Client: The target is a Roadblock/LAMTOR2 domain-containing protein from Nitrososphaeria.

Target sequence: MVKEGLNYKEIYEFILGIDKKIRFVGIINDLGRLVYGGMRPGIMSLESETESIKMYMEFALISKLHTDFDPKLGEVLYSMTVRKKVKMLSFPITDHIIRLSLEKDADHEKIIKNVLSFLKPLDPDRYDDI

Starting binder: KKKKKKKKDDDEDDEEDKLLVILIMLLLILLLDAKDPEEKKFIMIEIIILVKRIKNKKKRKEVVEEGEYIWELVGGDPEFIEYFKEHVQ

Here is the predicted structure of the unmutated complex.
């Protein structure tokens, strides 16, 4: 079976366009490497490049460990970390992770709803119930 | 009959590879924090040992490339990367 790859540009552009308060959209492979995306033009990152790389790898590792509970709890649909300065969202999709950084006052419920609707046709095995 | 045995072996190889990749990712995170050049080399040597156990050739190549990337990022000794490349083949 020939596996069709994700259209990284389409994903990035659609998600970044959902809301102006999305600061960052990145597509991260299963080893934690950012393969596409970045900060919205004109927005400065709060962390250094090296700090970002460590954060992506730590998250990719945690995500691999969390799959141990999929038989009992089901697959992860998304995760959210709320910090004092930013909100972060992560959406697993196939063997990648889509990661967002949001302004602390962003409407994350709206953003999550729109991202999930977008992901459903791309990974229906995971998102068929949305 | 051979399909059944091959499928079971593939599943066990995938789980072993998953564990090896997890261990290597932990080592790469430690490498990002390492300050001592000898500690960095020690971590990379441990990565070599684990990489050689990965059965899936595509996954091994991806992990090796990630190791080389992080080594450059942390300012690792360029002469040591040739040793790494030779030993992960």
């Amino acid at each position: 079976m020939v596996k069709e790859g994700l259209n990284y540009k389409e994903i990035y552009e659609f998600i970044l366009g959902i809301d102006k308060k999305i600061r960052f959209v990145g597509i991260i492979n299963d080893l934690g490497r950012l393969v596409y995306g970045g900060m919205r033009p004109g927005i400065m990152s709060l962390e250094s490049e090296t700090e970002s790389i460590k954060m992506y790898m730590e998250f990719a590792l945690i995500s691999k460990l969390h799959t141990d509970f999929d038989p009992k709890l089901g697959e992860v649909l998304y995760s959210m970390t709320v910090r004092k300065k930013v909100k972060m969202l992560s959406f697993p999709i196939t063997d990648h992770i889509i990661r967002l950084s949001l302004e602390k006052d962003a409407d994350h419920e709206k953003i999550i709803k729109n991202v999930l609707s977008f992901l459903k046709p791309l990974d229906p095995d995971r998102y068929d119930d949305i | 009959k051979k399909k059944k045995k091959k499928k079971k072996d593939d599943d066990e190889d995938d789980e072993e590879d998953k564990l090896l990749v997890i261990l290597i990712m932990l080592l790469l995170i430690l490498l990002l924090d390492a300050k001592d050049p000898e500690e960095k080399k020690f971590i990379m040597i441990e990565i070599i040992i684990l990489v050689k156990r990965i059965k899936n050739k595509k996954k091994r190549k991806e992990v090796v490339e990630e190791g080389e990337y992080i080594w450059e990022l942390v300012g690792g000794d360029p002469e040591f990367i040739e040793y790494f490349k030779e030993h992960v083949q």

Consultant: All the structures and binding effects here come from computation rather than measurement.

Client: The binder's Glu66 forms a salt bridge with the target's Arg33. Should I expect Glu66→Gln to boost binding?

Consultant: Yes, a boost is predicted. Gln66 gives up the salt bridge but packs against the target's Leu31 and hydrogen-bonds to its backbone, while binder Ile70 gains contact with target Met57. An amide can donate a hydrogen bond where a carboxylate cannot, which may explain the gain. This becomes the working design.

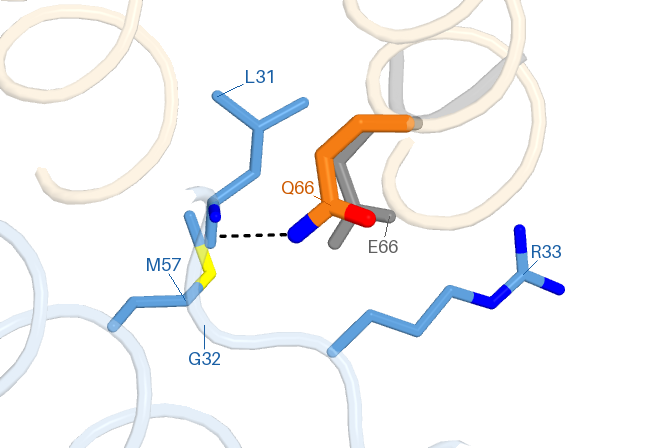
Glu66→Gln, with the old side chain gray, the new one orange, and target residues Leu31, Gly32, Arg33 and Met57 blue. The close-ups each come from a single predicted structure, whose polar contacts are dashed; the discussion ignores those that don't recur across predictions.

Client: Binder Tyr69 rests on target Arg33 and Ile53. Is binding impaired by Tyr69→Phe?

Consultant: No, it's predicted to be preserved. Phe69 keeps both contacts, so the hydroxyl seems dispensable. The working design is unchanged.

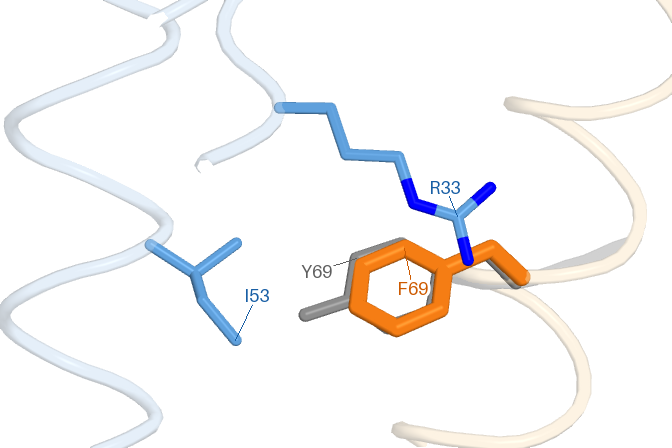
Tyr69→Phe beside target Arg33 and Ile53.

Client: Binder Leu32 touches target Lys54. Is Leu32→Phe/Tyr69→Phe expected to increase affinity?

Consultant: Yes, an increase is expected. Phe32 spans the target's Thr50, Ile53 and Lys54, while Phe69 keeps the tyrosine's contacts. Since Tyr69→Phe alone made little difference, the broader side chain at 32 is the likely cause. Both substitutions enter the working design.

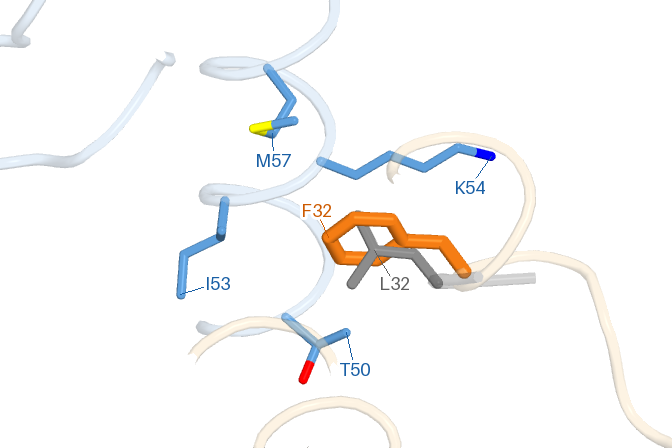
Leu32→Phe with target Thr50, Ile53, Lys54 and Met57.

Client: In the binder's first helix, Met25 lies against target Leu31, Ala60, Leu61 and Lys64, and Ile29 against Met57, Glu58 and Leu61. Does Met25→Glu/Ile29→Ser loosen the binder's hold?

Consultant: Yes, the modelled hold is greatly reduced. Glu25 retains only Leu31, and Ser29 just grazes Met57. A charge and a small polar group probably cover this largely hydrophobic patch poorly, though their effects can't be separated. Neither is kept.

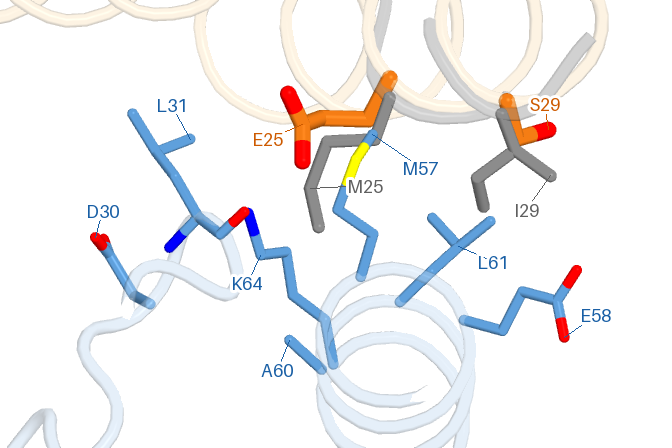
Met25→Glu/Ile29→Ser facing target Leu31, Met57, Glu58, Ala60, Leu61 and Lys64.

Client: Binder Leu26 contacts target Leu61, and binder Leu73 contacts Thr50 and Ile53. Does Leu26→Lys/Leu73→Val impair binding?

Consultant: No, it improves predicted binding. Both new residues keep the same partners, and binder Ile22 actually loses Leu61, so the contacts don't explain the gain or show which substitution provides it. Both join the working design.

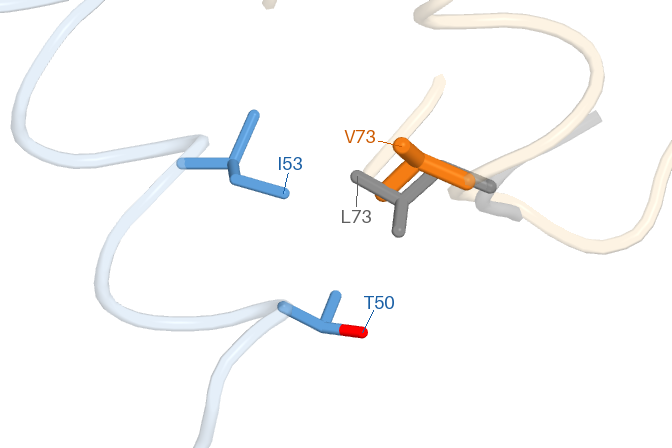
Leu73→Val next to target Thr50 and Ile53.

Client: Ile47, in the binder's second helix, has no lasting contact with the target. Should I expect Ile47→Ala to boost binding?

Consultant: No, expect essentially no change. Ala47 also stays clear of the target, and although binder Ile22 regains Leu61, the variant isn't adopted.

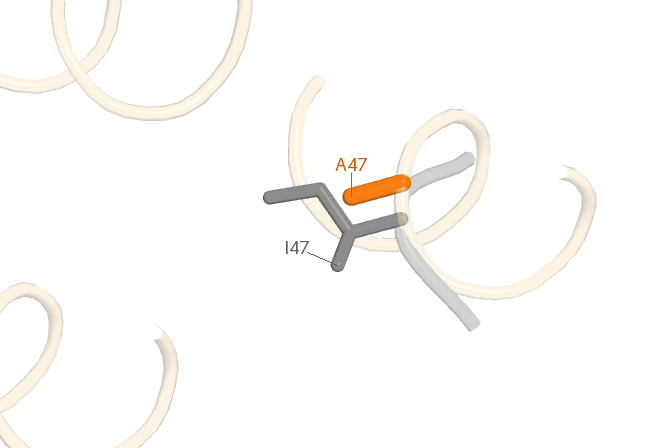
Ile47→Ala, with no target residue near enough to draw.

Client: Binder Glu65 brushes target Arg33, and Ile70 sits on Met57. Is binding impaired by Glu65→Asp/Ile70→Thr?

Consultant: No, it's preserved in the predictions. Asp65 remains marginal, and Thr70 still meets Met57, perhaps because threonine keeps isoleucine's branched shape and a methyl group. The working design stands.

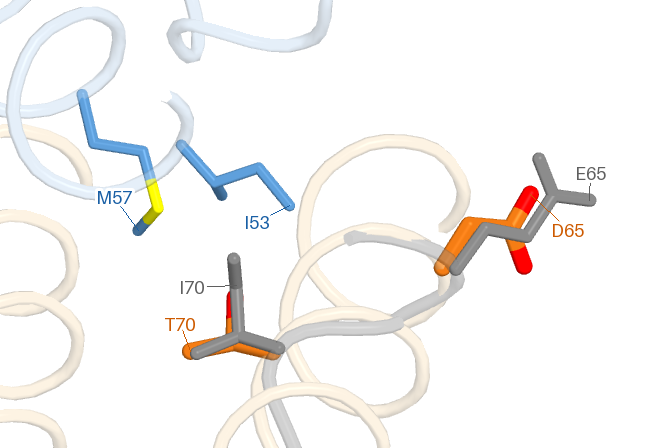
Glu65→Asp/Ile70→Thr, with target Ile53 and Met57.

Client: Binder Lys59 makes a salt bridge with target Asp30, while binder Phe80 has no stable target contact. Is Lys59→Val/Phe80→Met expected to increase affinity?

Consultant: No; no real change is expected. Neither new residue engages the target, which suggests that the lost salt bridge contributes little. The pair isn't carried forward.

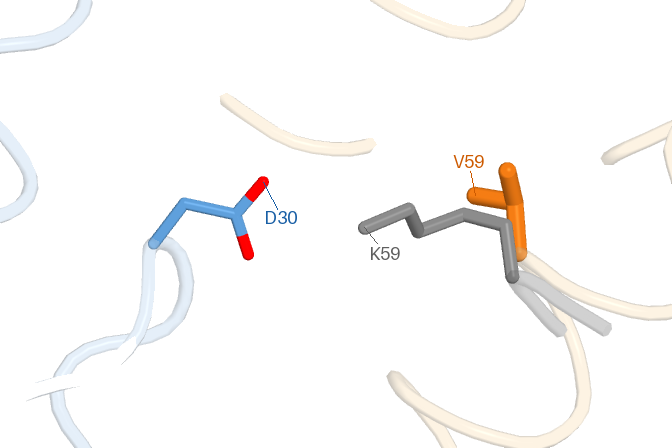
Lys59→Val near target Asp30.

Client: Binder Val21 only skims target Leu31 and Lys64, as Glu65 does Arg33. Does Val21→Thr/Glu65→Asp reduce the hold?

Consultant: No, the computed hold is about the same. The contacts stay faint, so these rim positions seem to accept similarly shaped replacements. The working design stays.

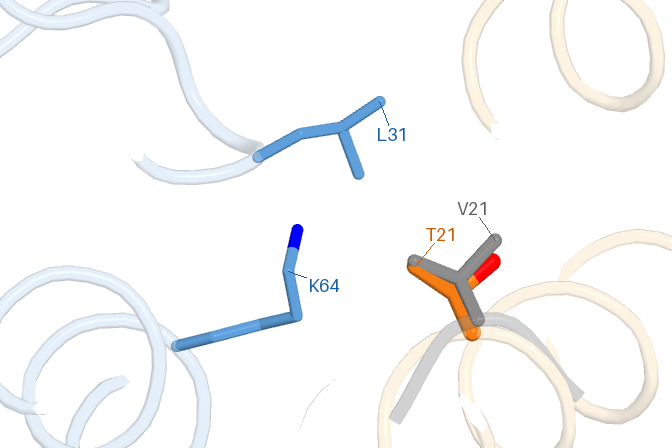
Val21→Thr alongside target Leu31 and Lys64.

Client: Neither Ile47 nor Glu68 of the binder consistently touches the target. Does Ile47→Ala/Glu68→Ile impair binding?

Consultant: No; predicted binding is left intact. Both positions remain outside the interface, which probably explains it, and neither substitution is kept.

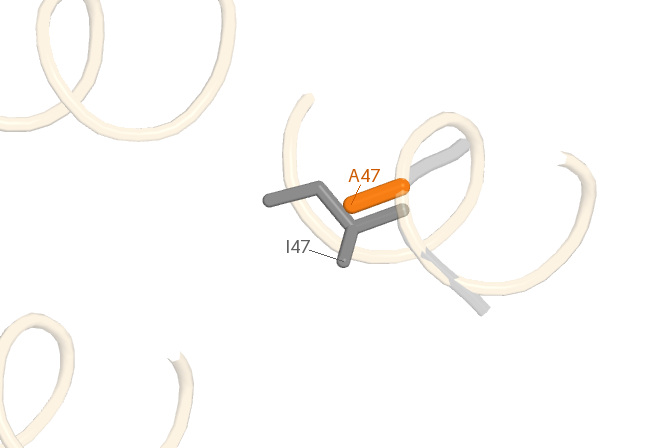
Ile47→Ala, shown without target residues because none is close.

Client: Given binder Glu65's glancing contact with target Arg33, should I expect Glu65→Asp alone to boost binding?

Consultant: No, expect about the same binding. The shorter acid also hardly reaches Arg33, so the working design keeps Glu65.

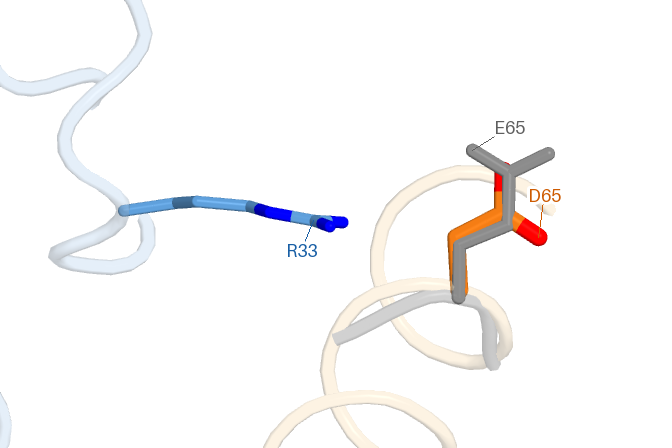
Glu65→Asp beside target Arg33.

Client: Binder Lys18 hydrogen-bonds to target Thr67 and pairs with Asp68, while Phe32 covers Thr50, Ile53 and Lys54. Is binding impaired by Lys18→Gln/Phe32→Ile?

Consultant: Yes, it's predicted to be impaired. Gln18 makes no lasting contact, Ile32 reaches only Lys54, and binder Gln66 and Ile70 come off target Met57. Losing the charge, the ring or both could be responsible. The variant is dropped.

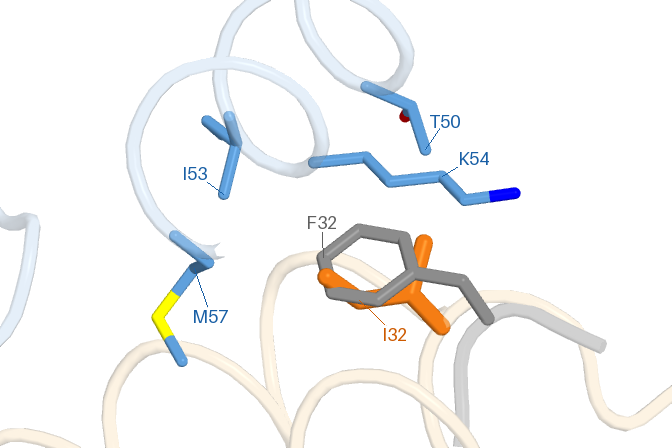
Phe32→Ile with target Thr50, Ile53, Lys54 and Met57.

Client: Binder Ile29 packs against target Met57, Glu58 and Leu61, and Val73 against Thr50 and Ile53. Is Ile29→His/Val73→Gln expected to increase affinity?

Consultant: No; a large decrease is expected. His29 touches Lys54 and hydrogen-bonds to Glu58 but leaves Met57 and Leu61, and Gln73 keeps only Ile53. The new bond apparently can't repay the lost nonpolar packing. Neither substitution is retained.

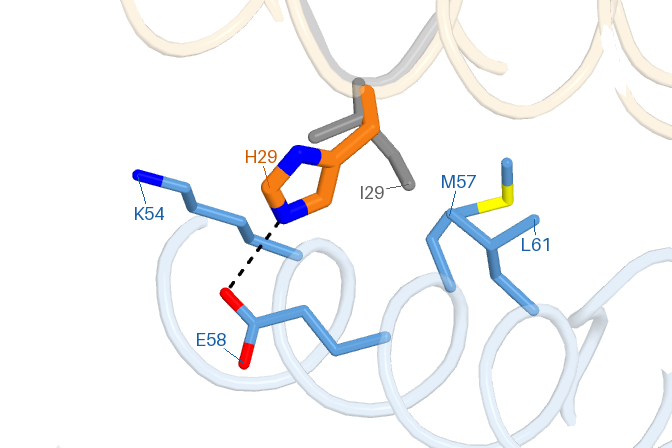
Ile29→His among target Lys54, Met57, Glu58 and Leu61.

Client: Binder Phe32 lies across target Thr50, Ile53 and Lys54. Does Phe32→Tyr reduce the hold?

Consultant: Yes, the modelled hold is reduced. Tyr32 keeps those partners, adds Met57 and hydrogen-bonds to the backbone of Thr50. However, binder Leu28 and Gln66 lose Met57, and Gln66 also loses Arg33. Accommodating the hydroxyl may disturb the surrounding fit, so Phe32 stays.

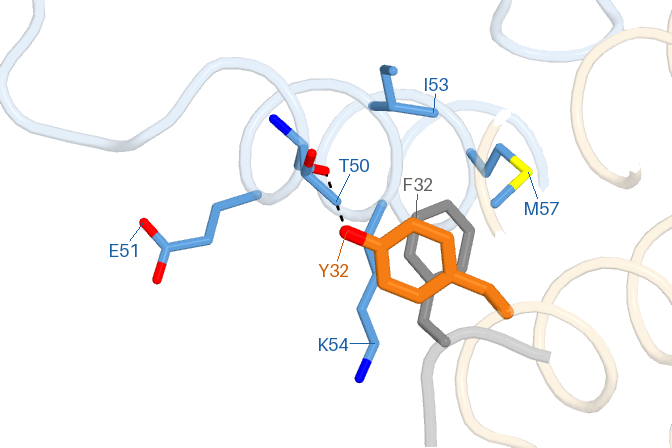
Phe32→Tyr with target Thr50, Glu51, Ile53, Lys54 and Met57.

Client: Binder Ile29 reaches target Met57, Glu58 and Leu61, and Phe69 rests on Arg33 and Ile53. Does Ile29→Val/Phe69→Met impair binding?

Consultant: Yes, predicted binding is impaired. Val29 falls short of Leu61, Met69 loses Arg33, and binder Lys18 no longer bonds to target Thr67. Side-chain length at 29 and a flat ring at 69 may each matter. The working design keeps both originals.

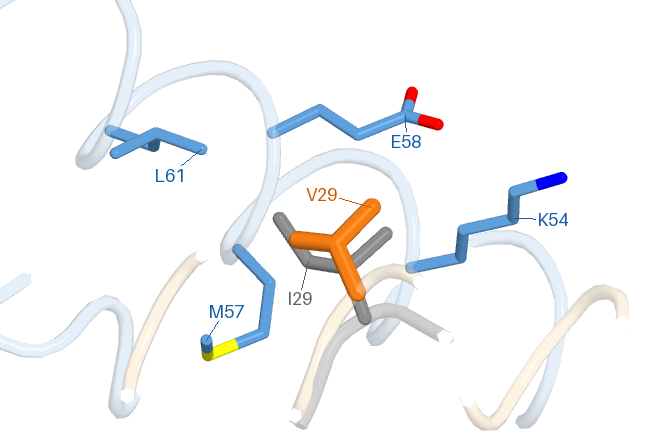
Ile29→Val facing target Lys54, Met57, Glu58 and Leu61.

Client: Binder Ile22 contacts target Lys64 and Leu65, and Ile70 contacts Met57. Should I expect Ile22→Asn/Ile70→Tyr to boost binding?

Consultant: No, expect a steep decline. Asn22 only grazes Leu61 and Lys64. Tyr70 packs on Ile53 and Met57 and bonds to Ile53's backbone, but binder Ile29 loses Leu61 and Lys18 loses its bond to Thr67. Polarity at 22 or bulk at 70 could unseat the first helix. The variant is set aside.

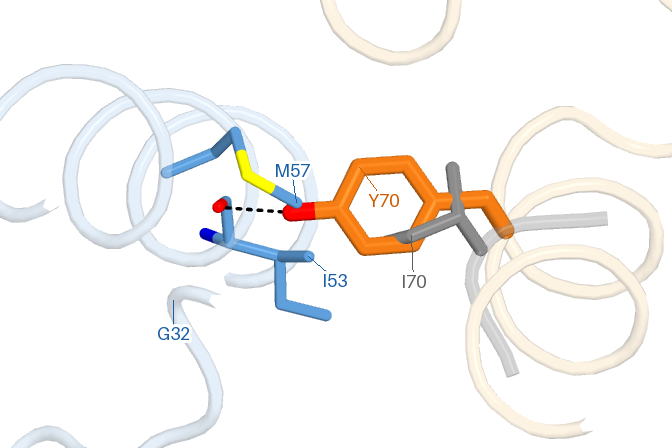
Ile70→Tyr near target Gly32, Ile53 and Met57.

Client: Which design comes out best overall?

Consultant: The one carrying Leu26→Lys/Leu32→Phe/Glu66→Gln/Tyr69→Phe/Leu73→Val. It is predicted to bind far better than the start, with a confidently modelled interface.

Final binder: KKKKKKKKDDDEDDEEDKLLVILIMKLLILLFDAKDPEEKKFIMIEIIILVKRIKNKKKRKEVVEQGEFIWEVVGGDPEFIEYFKEHVQ

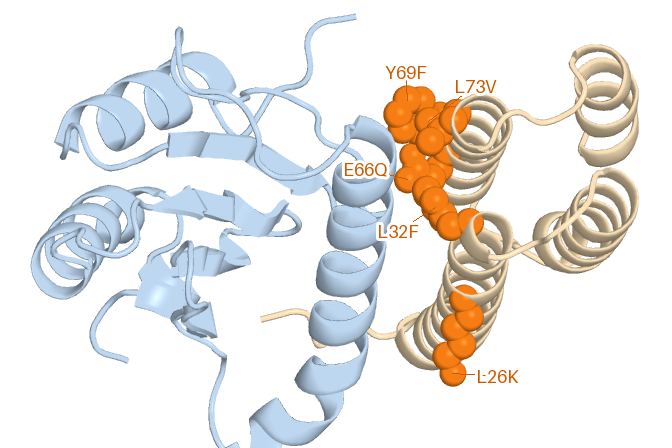
The whole final complex, with the target pale blue, the binder pale orange and the side chains that differ from the start as orange spheres.

Client: What does this target want from a binder?

Consultant: The predictions favor nonpolar cover for the target's Leu31, Ile53, Met57 and Leu61, supplied by the binder's first and third helices. On the first, that means Met25 and Ile29 at the center, flanked by Ile22 and Phe32. On the third, it means an aromatic ring at 69, a compact branched residue at 70 and a small hydrophobic one at 73.

Among the binder's polar residues, they favor Gln66 against the backbone of target Leu31, and possibly Lys18 against Thr67 and Asp68. Binder positions 21, 47, 59, 65, 68 and 80 tolerate the replacements tried.

They disfavor tyrosine at 32 and, on evidence from paired substitutions only, polar residues at 22, 25, 29 and 73, smaller ones at 29 and 32, and a bulky one at 70. Above all, avoid trading away hydrophobic packing for an extra hydrogen bond.